Nanobody design against an alphaproteobacterial flavoprotein oxidoreductase

This site on a flavoprotein oxidoreductase from Alphaproteobacteria asks a binder to match mixed chemistry: a loop rich in glycine and alanine, a nearby strand, and scattered leucines and charged residues. Every structure and outcome here is computed, and no binding has been measured.

Target sequence: MPWISETANASPERPPGPSAGHGICEAEFKAAMRQVAYSVAVVTCHHDGARDGLAATSICPVSAHPPVLLVCVNGEASALPLILDGGAFAVNYLTEDQHPVARAFSSAETDSDTRFGEGAWAGLETGAPVLAGALASFDCRLENSITYGSHRLLFGRVVATTLLGDSGLLYRDRQFRRLAPAK

Starting nanobody: QVQLVESGGGLVQAGDSLRVSCAGSGFTGRIRLMGWFRQAPGKEREFVASIDSDGDINYADSVRGRFTISRDNAESMMYLQMNSLKPEDTAVYYCAALVLLSYTAGVKTAYFYWGQGTQVTVSS

Numbering is sequential along each chain, with no antibody scheme. Initially, binder Arg32, Leu33, Phe47 and Ser50 meet the target loop from Glu118 to Gly123, while CDR3 lies along the target strand around Thr161. Each step modifies the parent, the best design so far.

1. Binder Leu33 goes to Val in CDR1, and Asp52 to His in CDR2. The leucine rests on target Ala120, Trp121 and Ala122, while the aspartate has no stable contact. If the binder undergoes both substitutions, its complex is predicted to form far less readily, and the parent stays. No reliable pose emerges. Valine may be too short to reach the loop, but the histidine could also be responsible.

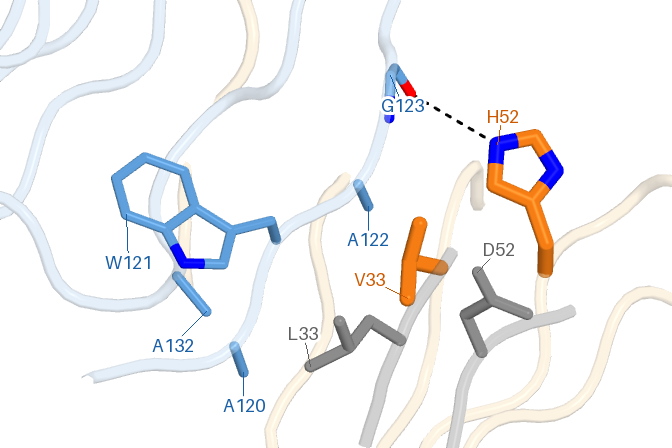
Leu33 to Val and Asp52 to His, with old side chains gray, new ones orange, and target Ala120 to Gly123 and Ala132 blue. Dashes in these pictures mark polar contacts in a single prediction; the text goes by what most predictions agree on, which may be fewer bonds.

2. In CDR2, Ser50 goes to Ile and Tyr59 to Gln. The serine sits against target Ala120, and the tyrosine grazes target Gly117. Once these substitutions are made, the binder is expected to grip far more loosely than the parent, so both are dropped. Ile50 still meets Ala120 and Gln59 has no lasting contact, but binder Leu33 loses target Ala120 and Ala122. Bulk at position 50 may push the loop away from CDR1.

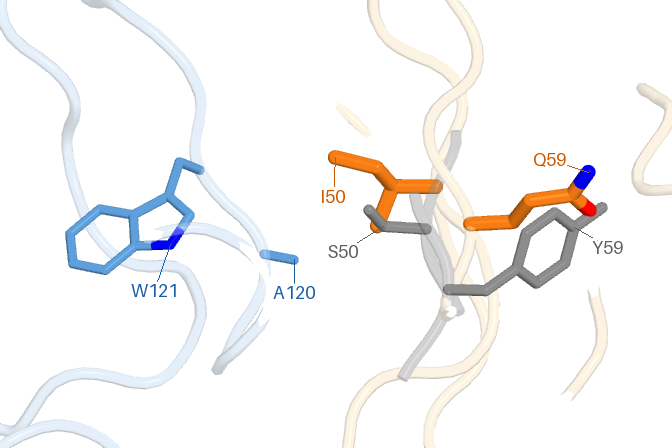
Ser50 to Ile and Tyr59 to Gln, with target Ala120 and Trp121.

3. Binder Leu33, on the target's Ala120 to Ala122 stretch, goes to Tyr, and CDR3 Thr109, which brushes target Thr161, goes to Gln. If the binder takes on this pair, its predicted engagement is severely impaired, and neither is kept. The variant cannot be placed with confidence. A rigid aromatic ring may crowd the loop, although the glutamine's effect is not separated.

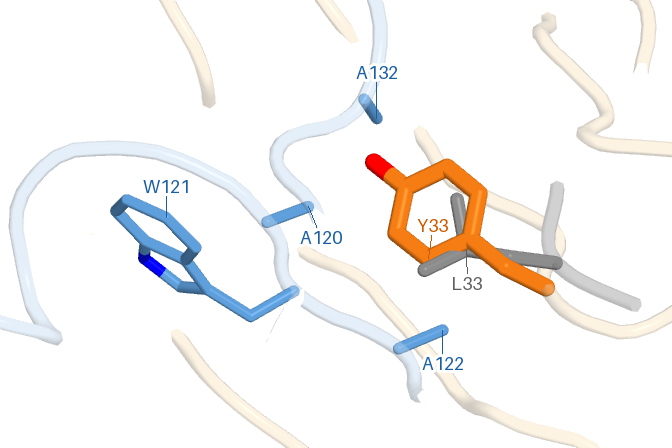
Leu33 to Tyr, with target Ala120, Trp121, Ala122 and Ala132.

4. CDR3 Phe112, which lies against target Ala132 and Gly133, goes to Trp. With this substitution, the complex is predicted to form far less readily, and the parent stands. There is no trustworthy pose to inspect. Plausibly, the larger indole cannot fit so close to the target backbone.

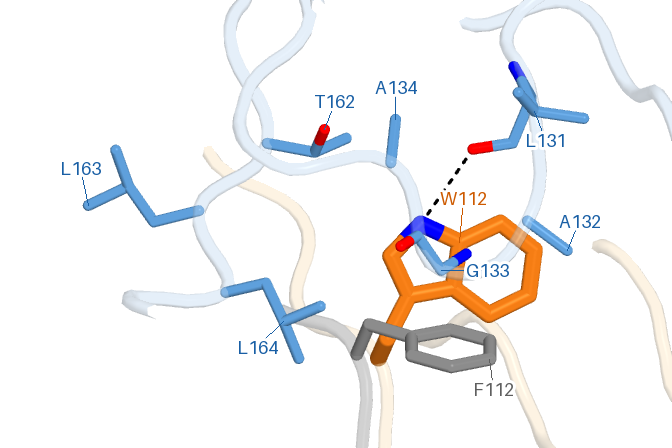
Phe112 to Trp, with target Leu131 to Ala134 and Thr162 to Leu164.

5. In CDR1, Arg32 goes to Tyr and Leu33 to Phe. The arginine touches target Ala122 and hydrogen-bonds to the Gly123 backbone, while the leucine covers Ala120 to Ala122. Once both are made, the modelled grip is far looser than the parent's, and they are discarded. Tyr32 meets target Leu124, and Phe33 meets Ala120 and Ala132. CDR3 gains strand contacts, but binder Phe47 loses target Glu118 and binder Ser50 loses Ala120, suggesting that the rings unseat the loop.

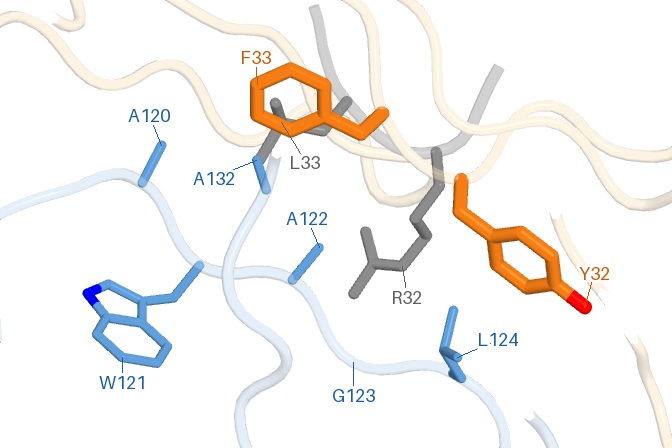
Arg32 to Tyr and Leu33 to Phe, with target Ala120 to Leu124 and Ala132.

6. CDR3 Thr109, in light contact with target Thr161, goes to Ile. If the binder takes on this substitution, its engagement is predicted to be enhanced, making this the new parent. Ile109 only skims target Thr161 and Leu163. Elsewhere, binder Leu100 gains target Leu124, while binder Arg32 and Glu44 lose some packing. Isoleucine keeps threonine's strand-favoring branch and may better suit the nonpolar Leu163.

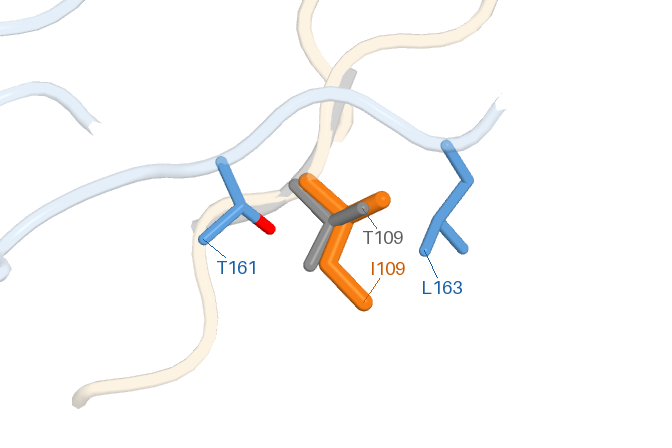
Thr109 to Ile, with target Thr161 and Leu163.

7. CDR3 Ala105, which has no persistent target contact, goes to Gly. If the binder undergoes this substitution, its complex is expected to form about as readily, and the parent is retained. Gly105 also stays clear of the target, and binder Lys108 loses its packing against target Ala160. The methyl group seems to matter little.

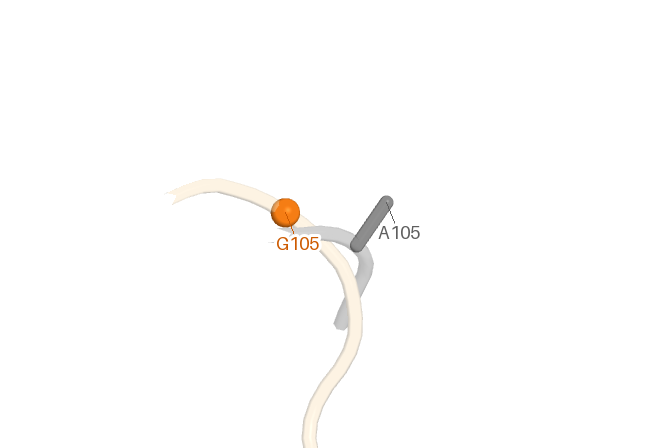
Ala105 to Gly, with no target residue near enough to draw.

8. In CDR2, Ser50 goes to Tyr and Asn58 to Met. The serine contacts target Ala120, and the asparagine lightly touches target Arg51, Phe116, Gly119 and Trp121. Once these are made, the binder is predicted to grip far more loosely, so neither carries forward. Tyr50 keeps Ala120 and hydrogen-bonds to the Trp121 backbone, while Met58 merely grazes Arg51. Binder Leu33 loses Trp121, and binder Phe47 loses target Gly117 and Glu118. The new bond apparently cannot repay the disturbed packing.

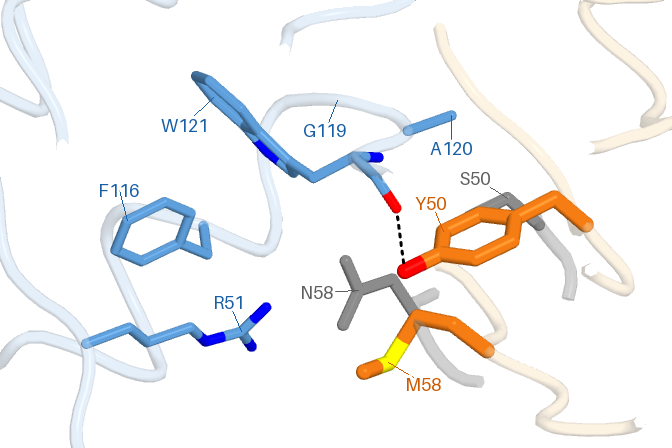
Ser50 to Tyr and Asn58 to Met, with target Arg51, Phe116 and Gly119 to Trp121.

9. In CDR3, Lys108 goes to Gly and Phe112 to Met. The lysine forms a salt bridge with target Glu125, touches Ala160 and pairs backbones with Thr161; the phenylalanine covers target Ala132 and Gly133. With both, predicted engagement is enhanced, and the variant becomes the parent. Gly108 bonds to the target's Val159 backbone, and Met112 keeps Ala132. Binder Leu100 and Ser102 now engage Glu125 and binder Leu98 reaches target Leu124, though binder Ala110 loses its bond to Leu163. Added flexibility may let CDR3 resettle, but neither substitution can be credited alone.

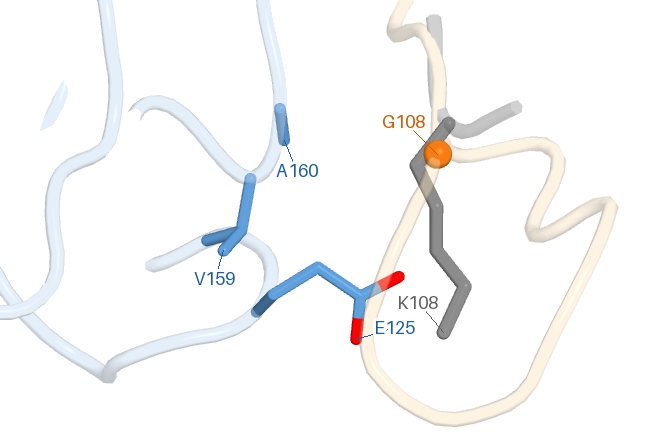
Lys108 to Gly, with target Glu125, Val159 and Ala160.

10. In CDR3, Leu98 goes to Phe and Gly108 to Tyr. The leucine touches target Leu124, and the glycine bonds to the target's Val159 backbone. If the binder undergoes both, the complex is predicted to form less readily, and the parent stays. Phe98 contacts target Leu124, Val130, Ala132 and Thr162. Tyr108 lies against target Glu125 and Ala160 and pairs backbones with Thr161. Binder Leu100 and Ser102 lose Glu125, which may outweigh the extra packing.

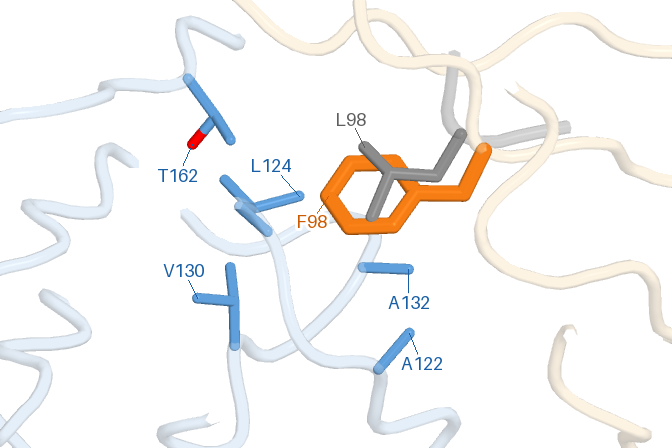
Leu98 to Phe, with target Ala122, Leu124, Val130, Ala132 and Thr162.

11. Leu98 to Phe and Gly108 to Tyr now come with Tyr111 to Asp, also in CDR3. In the parent, the first two contact target Leu124 and Val159 respectively, and Tyr111 has no steady partner. If the binder takes on all three, its engagement is expected to be enhanced, and all carry forward. The pose shifts, placing Phe98 on target Ala132. Tyr108 meets target Leu124 and Thr162, hydrogen-bonds to Glu125, and pairs backbones with Thr161 and Leu163. Only Asp111 distinguishes this from step 10, so it makes the difference in this background. Its faint contact with target Leu164 does not explain why; it may favor the new pose.

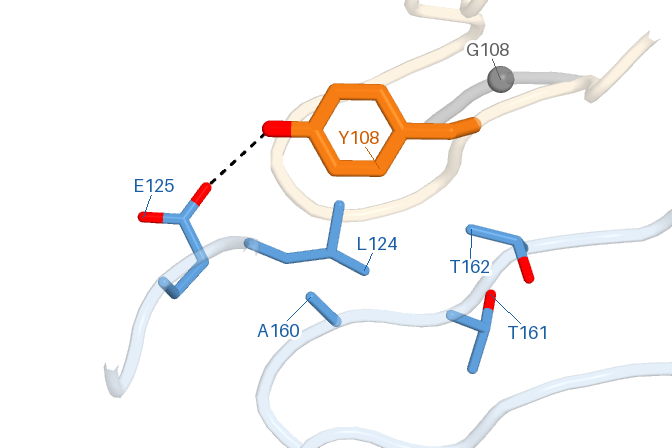
Gly108 to Tyr, with the old binder laid onto the new pose beside target Leu124, Glu125 and Ala160 to Thr162.

12. In CDR3, Ile109 goes to Phe and Ala110 to Met. The isoleucine rests on target Leu163, while the alanine bonds to that residue's backbone and touches Leu164. Once both are made, the computed grip is looser than the parent's, and they are dropped. Those contacts survive, and Met110 adds target Thr162, so the contacts leave the decline unexplained.

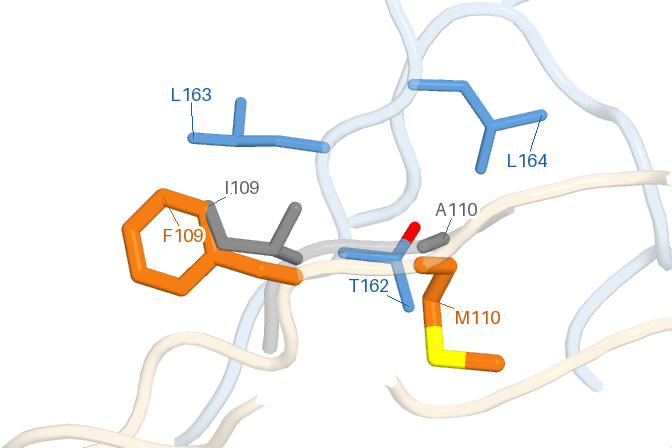
Ile109 to Phe and Ala110 to Met, with target Thr162, Leu163 and Leu164.

13. CDR2 Ser50, against target Ala120, goes to Thr. If the binder undergoes this substitution, the complex is predicted to form far less readily, so serine stays. Thr50 still touches Ala120, but binder Phe47 loses target Glu118 and Ala120, and binder Leu33 loses Ala132. Even an extra methyl appears to wedge the surfaces apart, consistent with the isoleucine and tyrosine variants.

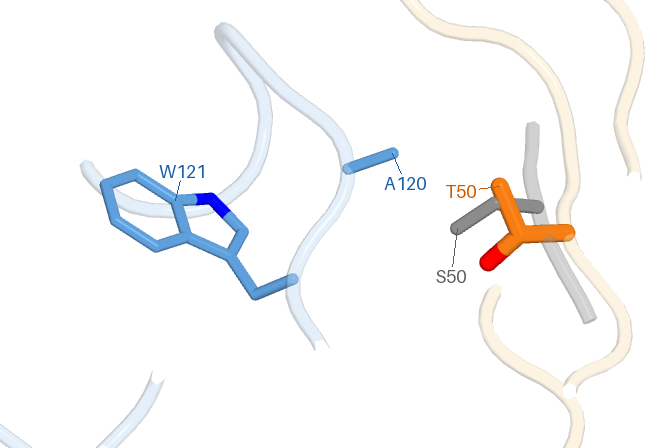
Ser50 to Thr, with target Ala120 and Trp121.

14. In CDR3, Val107 goes to Gly and Asp111 to Asn. The valine brushes target Thr161 and Leu163, and the aspartate brushes Leu164. Once these are made, the binder is predicted to grip more tightly and becomes the parent. Gly107 and Asn111 remain marginal contacts, while binder Tyr108 loses target Leu124 and its hydrogen bond to Glu125. No new contact accounts for the gain; backbone freedom or removal of a charge might contribute.

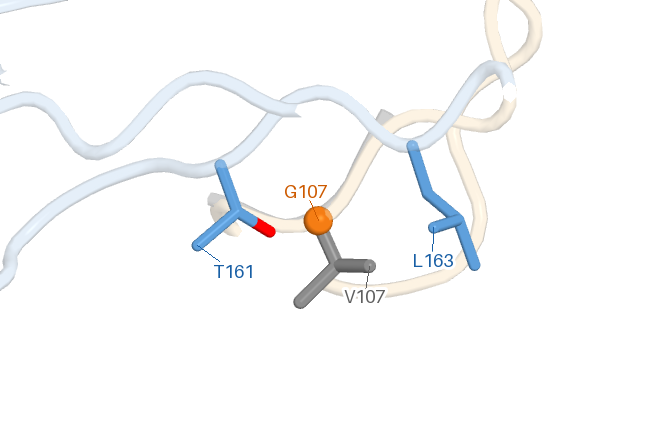
Val107 to Gly, with target Thr161 and Leu163.

15. Asn58 goes to Lys in CDR2, with Phe98 to Arg and Gly106 to Tyr in CDR3. Asn58 hydrogen-bonds to target Arg51 and the Phe116 and Gly119 backbones, Phe98 rests on target Ala132, and Gly106 pairs backbones with target Thr161. If the binder takes on all three, its modelled engagement is severely impaired, and the parent stays. No dependable pose results. Lysine near Arg51, charge on a nonpolar patch and lost glycine flexibility are all possible causes.

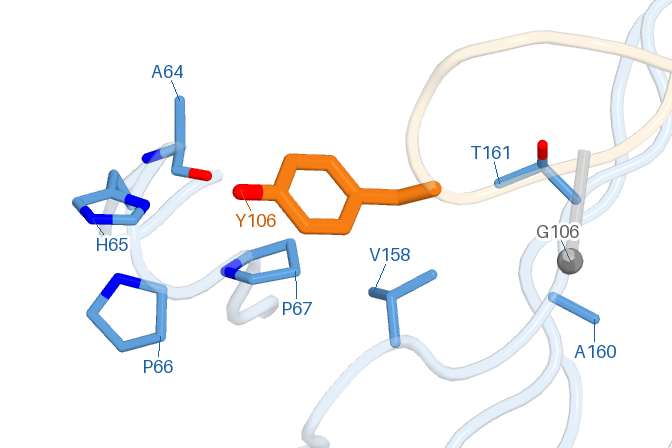
Gly106 to Tyr, with the variant laid onto the parent's pose beside target Ala64 to Pro67, Val158, Ala160 and Thr161.

The best design comes from step 14 and is predicted to bind far better than the start. It carries Leu98 to Phe, Val107 to Gly, Lys108 to Tyr, Thr109 to Ile, Tyr111 to Asn and Phe112 to Met, all in CDR3.

Final sequence: QVQLVESGGGLVQAGDSLRVSCAGSGFTGRIRLMGWFRQAPGKEREFVASIDSDGDINYADSVRGRFTISRDNAESMMYLQMNSLKPEDTAVYYCAAFVLLSYTAGGYIANMYWGQGTQVTVSS

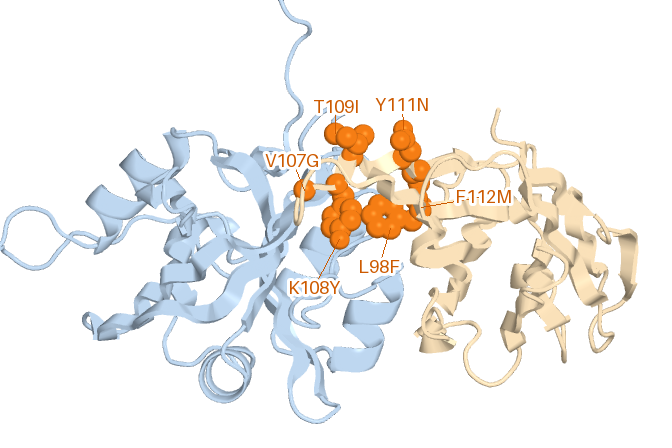
The final complex, with the target pale blue, the binder pale orange and side chains that differ from the start as orange spheres.

The predictions favor a close fit over the target loop from Gly117 to Gly123. On the binder, that means arginine at 32 for a backbone hydrogen bond, leucine at 33 and phenylalanine at 47 for packing, a small serine at 50, and asparagine's neutral amide at 58. The case for Ser50 is firmest, since positions 32, 33 and 58 change only in combinations and 47 is never varied.

Along target Thr161 to Leu164, the predictions favor backbone pairing through binder Gly106, Tyr108 and Ala110, with a branched nonpolar Ile109 against target Leu163. Glycine at 107 and asparagine at 111 are favored as a pair. Hydrophobic binder Phe98 and Met112 cover target Ala132, although the Phe98 and Tyr108 combination improves on its parent only when Tyr111 is also replaced. The predictions argue against enlarging Ser50, replacing Leu33, putting tryptophan at 112, or adding bulk at 109 and 110 together.